The target is a bacterial DUF4180 domain-containing protein.

Target sequence: MADVMEERAGVHVLVCDADGPEVSTVQDALDLIGASYGGELVALPVSRLDARFFKLSSGFAGDVMQKFVNYHVKLAIIGDISEHLESSSALRALVRESNRAKHVWFLPDLPALDARLSA

Starting binder sequence: SREELEALIEKLKKELLELFKKETKGIKDEDKIVVKQIAVKREFLAENADKVSPDIMFSIFFEVLWEHLRAQ

Structure prediction before any mutation:
């Protein structure tokens, strides 16, 4: 299926399909930012992300998240990341810091995103 | 002004990078480095809260965190 622009809790969100192309390069992230034109936030399923995203030494998470911040497009990473969190105390700390901010959130599902947008 | 804000952001980036270098000197474990960077950033934000918003500070933090990690 295709990525779909939706209004959720008053926010225009590009809801990315779980079966869409992998986001494995910075250009892929820029393409999503471009596709979100007219919107405020991209909701990206974890299944779309190259596993390097959760390996902090790769630098990929930094490259991707910085683009969303610089272009003023919020990013919600949607899905279960518990296995990644169990294996890395640094990732646990970074996810907690990111969830406290307003730029990039790690959330279990779309209802959790809706709740965050309504708060 | 925009020029004044950009100059302040660049100054804060330099200061935070130097703090990261100072506070992580001798630490090789990436996980420990990142945890320390987060602790340093929280203190830095508290000390500079009257100058920039938390959103701007988060942007500064992420840019500097990755710059510092790549230099290791």
């Amino acid at each position: 299926m295709a990525d779909v622009m939706e209004e959720r809790a008053g926010v225009h969100v590009l809801v990315c399909d779980a079966d869409g192309p992998e986001v494995s390069t910075v250009q892929d992230a820029l393409d999503l930012i471009g596709a979100s034109y007219g919107g405020e936030l991209v909701a990206l399923p974890v299944s779309r992300l190259d596993a390097r995203f959760f390996k902090l030494s790769s630098g990929f998470a930094g490259d991707v998240m910085q683009k969303f911040v610089n272009y003023h497009v919020k990013l919600a990473i949607i899905g279960d990341i518990s296995e990644h969190l169990e294996s890395s105390s640094a990732l646990r700390a970074l996810v907690r810091e990111s969830n406290r901010a307003k730029h990039v959130w790690f959330l279990p599902d779309l209802p959790a995103l809706d709740a965050r947008l309504s708060a | 002004s925009r020029e004044e804000l950009e100059a302040l952001i660049e100054k804060l980036k330099k200061e935070l990078l130097e703090l990261f270098k100072k506070e992580t000197k001798g630490i090789k474990d990436e996980d420990k480095i990142v945890v320390k960077q987060i602790a340093v950033k929280r203190e830095f934000l508290a000390e500079n809260a009257d100058k920039v918003s938390p959103d701007i500070m988060f942007s500064i933090f992420f840019e500097v965190l990755w710059e510092h990690l790549r230099a290791q």

All structures and outcomes here are computed predictions rather than measurements, so real binding may differ.

## Variant 1: F61->A and R70->H

The starting binder is the first parent, the design a variant must beat. In its helix 3, F61 grazes target L94 and R70 forms a salt bridge with target D63.

F61->A with R70->H is likely a major setback. The variant has no reliable pose on the target, and the parent stays. Losing the aromatic ring, the positive charge or both could be responsible.

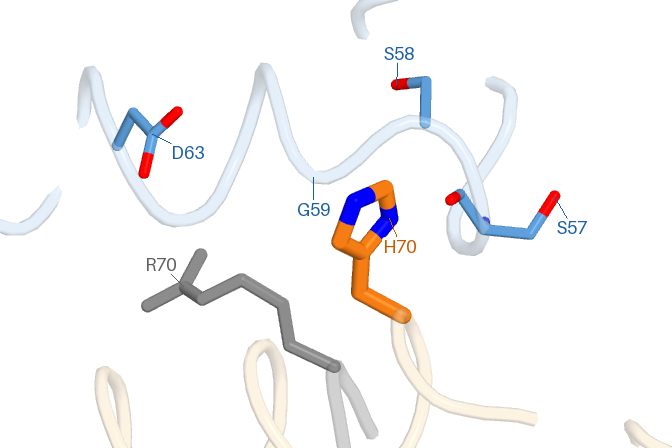
R70->H near target S57, S58, G59 and D63, with the old side chain gray, the new one orange and target residues blue. In every panel, a dashed line is a polar contact in that particular model; the text goes by what most predictions agree on, which may be fewer bonds.

## Variant 2: D31->M and I38->Y

In binder helix 2, D31 rests against target A90, and I38 against target A93 and E97.

With D31->M and I38->Y in place, predicted binding falls sharply, and both are dropped. No dependable complex emerges. Tyrosine may be too bulky to lie against the target helix, though its effect cannot be separated from that of methionine.

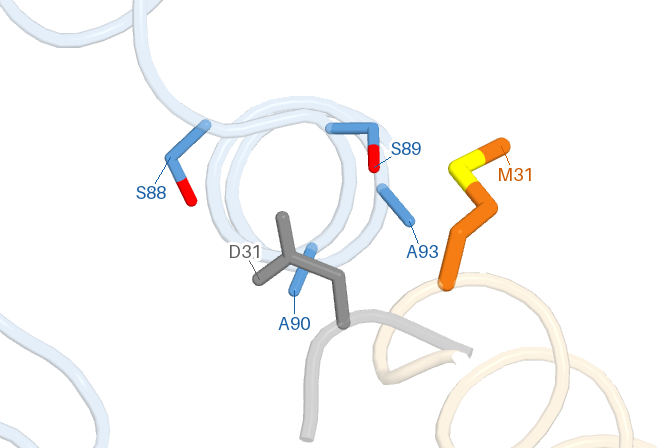
D31->M beside target S88, S89, A90 and A93.

## Variant 3: I38->N

This replacement changes only binder I38, the hydrophobic neighbour of target A93 and E97.

Under the I38->N variant, interaction with the target is expected to be strongly disfavoured, so isoleucine stays. The binder can no longer be placed with confidence. Asparagine is not much smaller, but its amide is costly to bury without hydrogen bond partners, which suggests that this position needs a nonpolar surface.

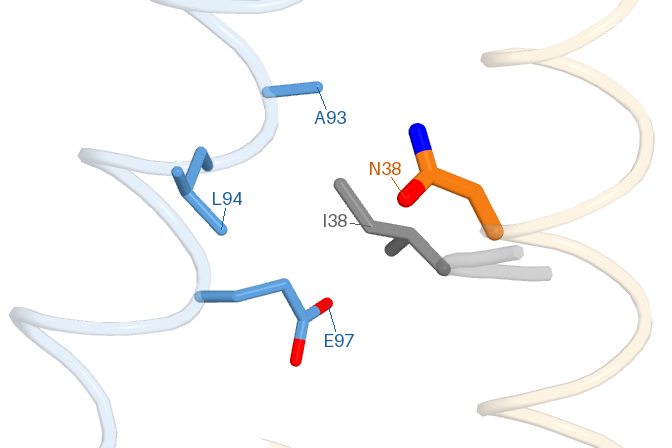
I38->N laid onto the parent's pose, near target A93, L94 and E97.

## Variant 4: R42->G and R70->H

Binder R42 forms a salt bridge with target E97 but also lies near the like charges of target R96 and R100. Binder R70 pairs with target D63.

Combining R42->G with R70->H is likely a large step backward, and neither is kept. The pose is too uncertain to show new contacts. The variant gives up a positive charge on each contacting helix, and glycine may also loosen helix 2.

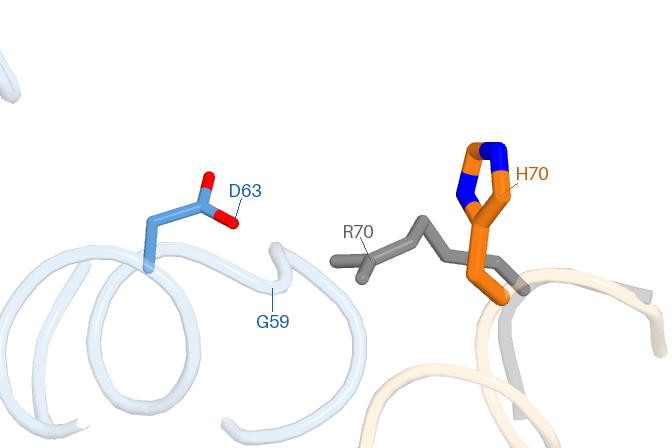
R70->H laid onto the parent's pose, near target G59 and D63.

## Variant 5: I38->L and R70->Y

In the parent, I38 lies against target A93 and E97, while R70 offsets the charge of target D63.

With I38->L and R70->Y in place, modelled binding drops steeply, and the parent is unchanged. No trustworthy pose results. Leucine is hydrophobic but branches differently from isoleucine, and tyrosine is uncharged, so the cause could be shape, charge or both.

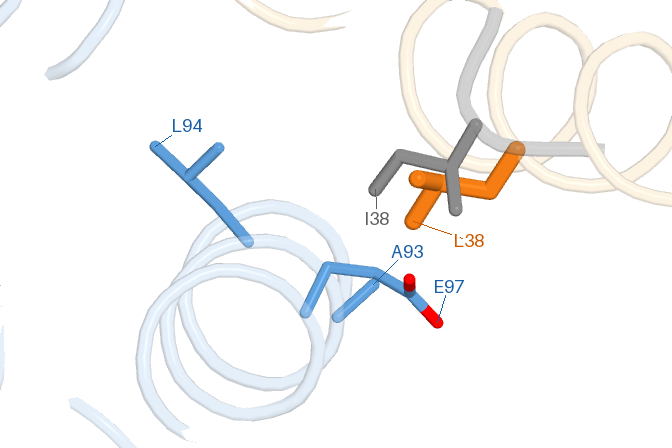
I38->L beside target A93, L94 and E97.

## Variant 6: F58->H

Binder F58, early in helix 3, nestles against target S98, A101 and H103, where a helix gives way to a loop.

Under F58->H, interaction is predicted to be disfavoured, and the replacement is set aside. The binder's placement becomes uncertain. Histidine is smaller and more polar than phenylalanine, so it probably covers this patch less well.

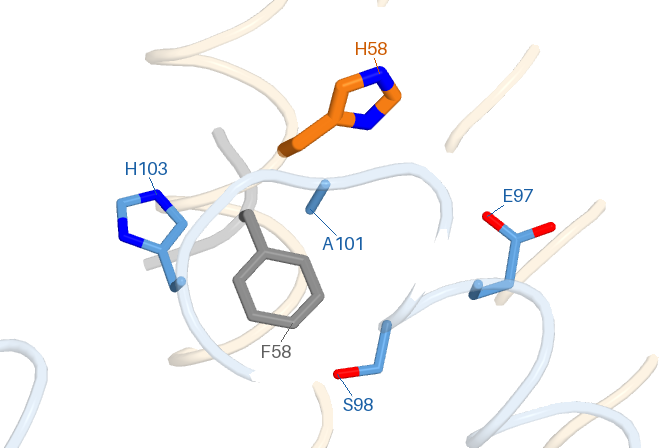
F58->H among target E97, S98, A101 and H103.

## Variant 7: F62->I

One turn further along binder helix 3, F62 leans on target M65.

F62->I is likely a large improvement, and this variant becomes the parent. I62 keeps the contact with target M65, while binder W66 gains a hydrogen bond to the backbone of target L56. The smaller side chain may let helix 3 settle into a better position, so the benefit of a replacement can appear at a neighbouring residue.

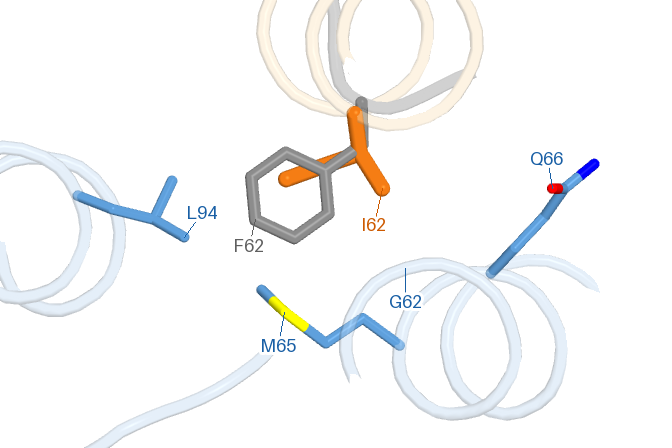
F62->I near target G62, M65, Q66 and L94.

## Variant 8: R70->K

Binder R70, the salt bridge partner of target D63, is exchanged for another positively charged residue.

With R70->K in place, predicted binding stays about level, and the parent keeps arginine. K70 only brushes target G59 and D63, while binder D31 gains a hydrogen bond to the backbone of target A90. The salt bridge itself seems dispensable here, perhaps because a nearby positive charge suffices or the new bond compensates.

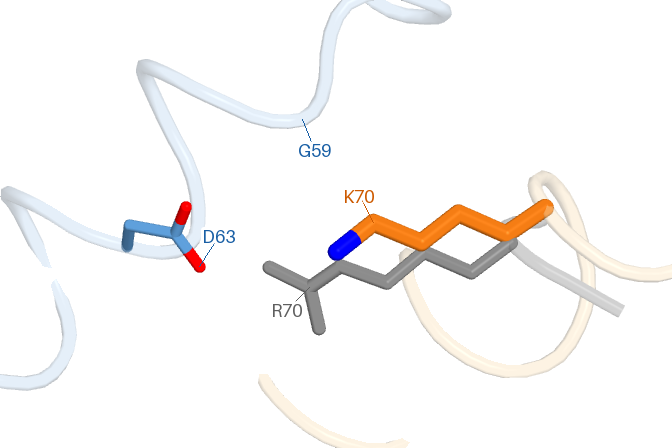
R70->K beside target G59 and D63.

## Variant 9: E30->W

E30, in binder helix 2, touches target S57 and forms a hydrogen bond with its backbone.

Under the E30->W variant, interaction is expected to be essentially unaffected, so E30 remains. W30 lies against target L56 and S57, but the hydrogen bond is gone and binder V34 loses its contact with target L56. The gains and losses appear to cancel.

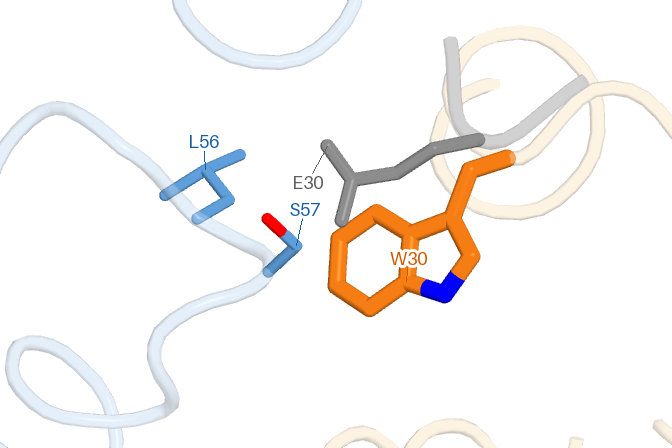
E30->W next to target L56 and S57.

## Variant 10: E63->S and W66->T

In binder helix 3, E63 skims target Q66. Binder W66 fits against target G59, A61, G62 and L94 and donates a hydrogen bond to the backbone of target L56.

E63->S with W66->T is likely a severe setback, and the pair is discarded. S63 still skims target Q66, but T66 reaches only target G62. Binder E30 loses its hold on target S57, although binder I62 and L69 pick up target G62 and L56, respectively. The contacts suggest that threonine cannot fill the space the indole ring leaves, but neither replacement is tested alone.

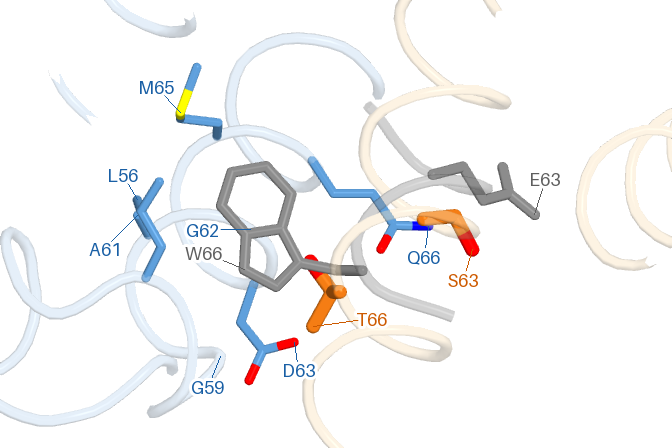
W66->T and E63->S with target L56, G59, A61, G62, D63, M65 and Q66.

## Variant 11: S59->W

Binder S59, in helix 3, makes only glancing contact with target V69.

With S59->W in place, computed binding hardly moves, and serine is retained. W59 covers target V69 and forms a hydrogen bond with target N70, while binder E63 settles against target Q66. These added contacts do not explain the flat result.

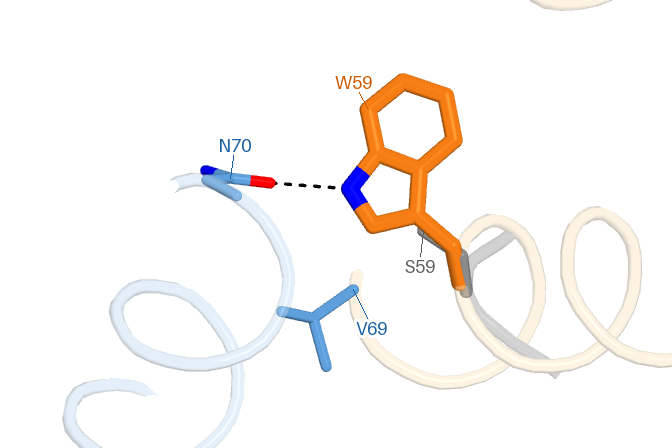
S59->W beside target V69 and N70.

## Variant 12: I9->V

I9 belongs to binder helix 1 and has no lasting contact with the target.

Under I9->V, interaction is predicted to be about the same, and the parent stands. V9 makes no lasting contact either. The binder probably tolerates losing one methylene group away from the interface.

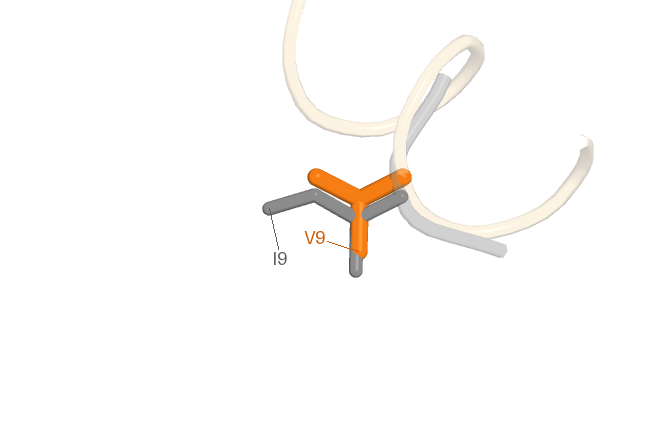
I9->V, with no target residue close enough to be drawn.

## Variant 13: F58->W

In the current parent, F58 contacts target M65, S98, A101 and H103.

F58->W is likely an improvement, and it is carried forward. W58 retains target S98, A101 and H103 and, in this pose, trades target M65 for E97. Given the poorer result with histidine, the patch seems to prefer a broad, mostly nonpolar ring system.

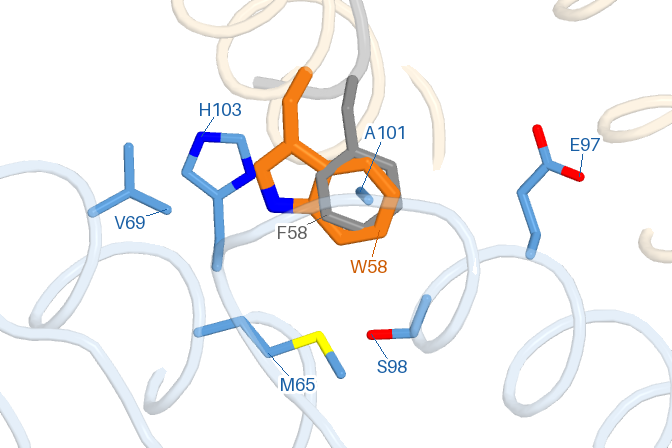
F58->W among target M65, V69, E97, S98, A101 and H103.

## Variant 14: I33->L and L65->F

Neither I33 in binder helix 2 nor L65 in helix 3 touches the target consistently.

With I33->L and L65->F in place, predicted binding rises, and both join the parent. L33 remains off the interface, whereas F65 reaches target L94 and binder I62 gains target Q66. Binder F61 loses target L94, and binder D31 loses contacts with target S89 and A90. Phenylalanine may span a gap that leucine cannot, though L33 could also contribute indirectly.

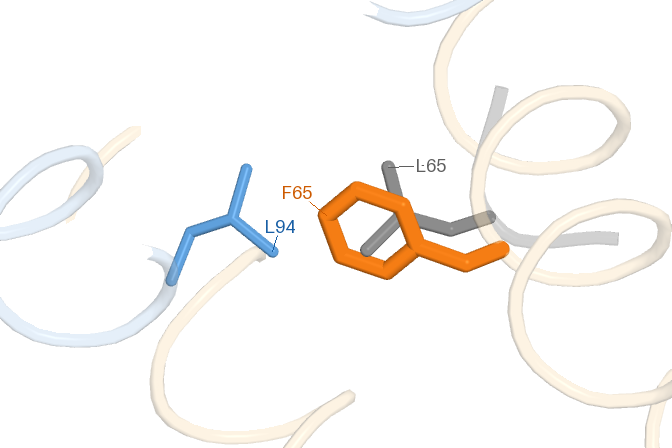
L65->F beside target L94.

## Variant 15: E30->Q and P54->H

Binder E30 now only grazes target L56, S57 and A90. P54, near the start of binder helix 3, lightly touches target H103.

Under E30->Q with P54->H, interaction is expected to be disfavoured, and neither is adopted. Q30 keeps the same faint contacts and H54 makes no steady ones. Binder W58 gains contact with target E97, but binder I62 loses target M65. Proline often suits the first turn of a helix, so removing it may shift helix 3, although the lost charge at position 30 could also matter.

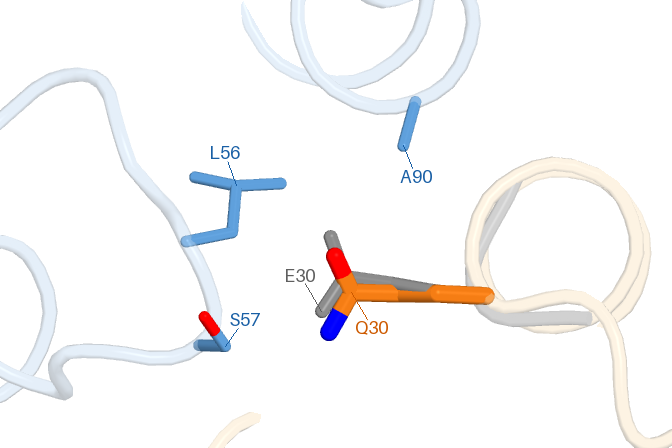
E30->Q near target L56, S57 and A90.

## Variant 16: W58->V and R70->N

Binder W58 spans target S98, A101 and H103, and at the other end of helix 3, R70 pairs with target D63.

W58->V with R70->N is likely a major setback, so the parent holds. V58 retains only target H103, and N70 just brushes target L56 and G59. Binder R42 also loses its packing against target E97, while binder D31 regains target A90. Weakening both ends of the helix plausibly explains the loss, with each replacement's share unknown.

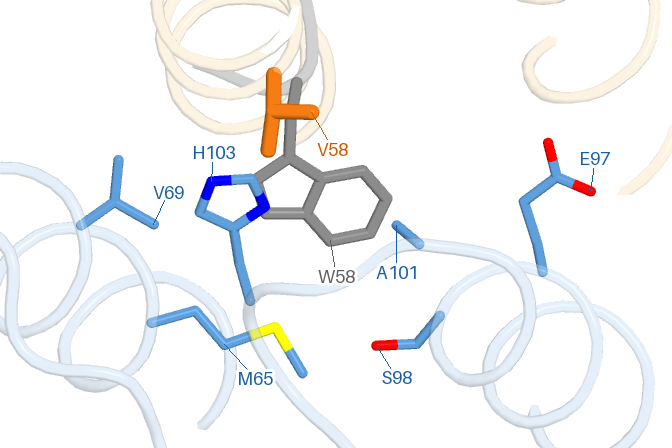
W58->V among target M65, V69, E97, S98, A101 and H103.

## Variant 17: D31->G and E67->K

In the parent as modelled here, D31 touches target S89 and forms hydrogen bonds with it and with the backbone of target A90. E67, in binder helix 3, has no steady partner on the target.

With D31->G and E67->K in place, predicted binding rises, and both are kept. G31 only skims target S89 and A90, K67 makes no steady contact, and binder E30 now rests on target A90. The contacts do not readily explain the gain. A closer approach of helix 2 or the binder's more positive charge might contribute.

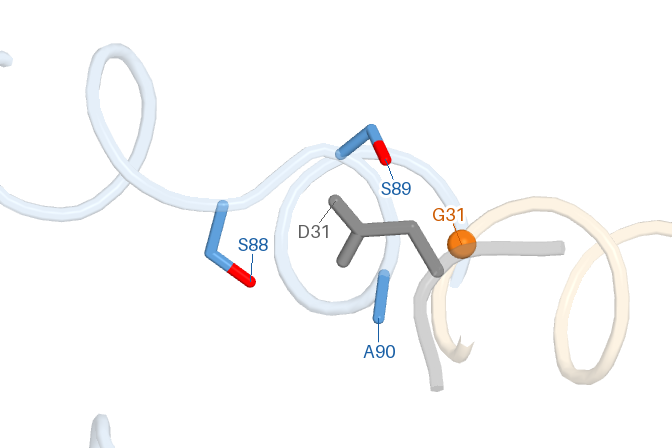
D31->G beside target S88, S89 and A90.

## The resulting design

The best design overall carries D31->G, I33->L, F58->W, F62->I, L65->F and E67->K. It has a confidently modelled interface and is predicted to bind far better than the starting binder.

Final binder sequence: SREELEALIEKLKKELLELFKKETKGIKDEGKLVVKQIAVKREFLAENADKVSPDIMWSIFIEVFWKHLRAQ

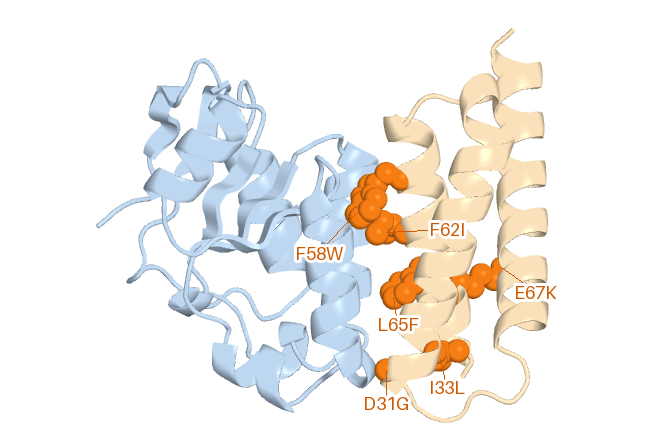
The whole final complex, with the target pale blue, the binder pale orange and side chains that differ from the start as orange spheres.

The predictions favour a hydrophobic stripe along binder helix 3, sized to fit each site. Tryptophan suits position 58, against target S98, A101 and H103, while isoleucine does much better than phenylalanine at 62, against target M65. On the evidence of paired replacements, they also favour F65 against target L94 and W66 among target L56, A61, G62 and L94.

On binder helix 2, the favoured design holds I38 against target A93 and E97, with K41 and R42 forming salt bridges to that same glutamate. At binder position 70, near target D63, arginine and lysine serve about equally.

The predictions argue against asparagine at 38 and histidine at 58 and, less directly, against shrinking W58 or W66 or removing the positive charge at 70. Tryptophan at 30 or 59 brings no expected gain, so bulk seems worth adding only where the target's surface calls for it.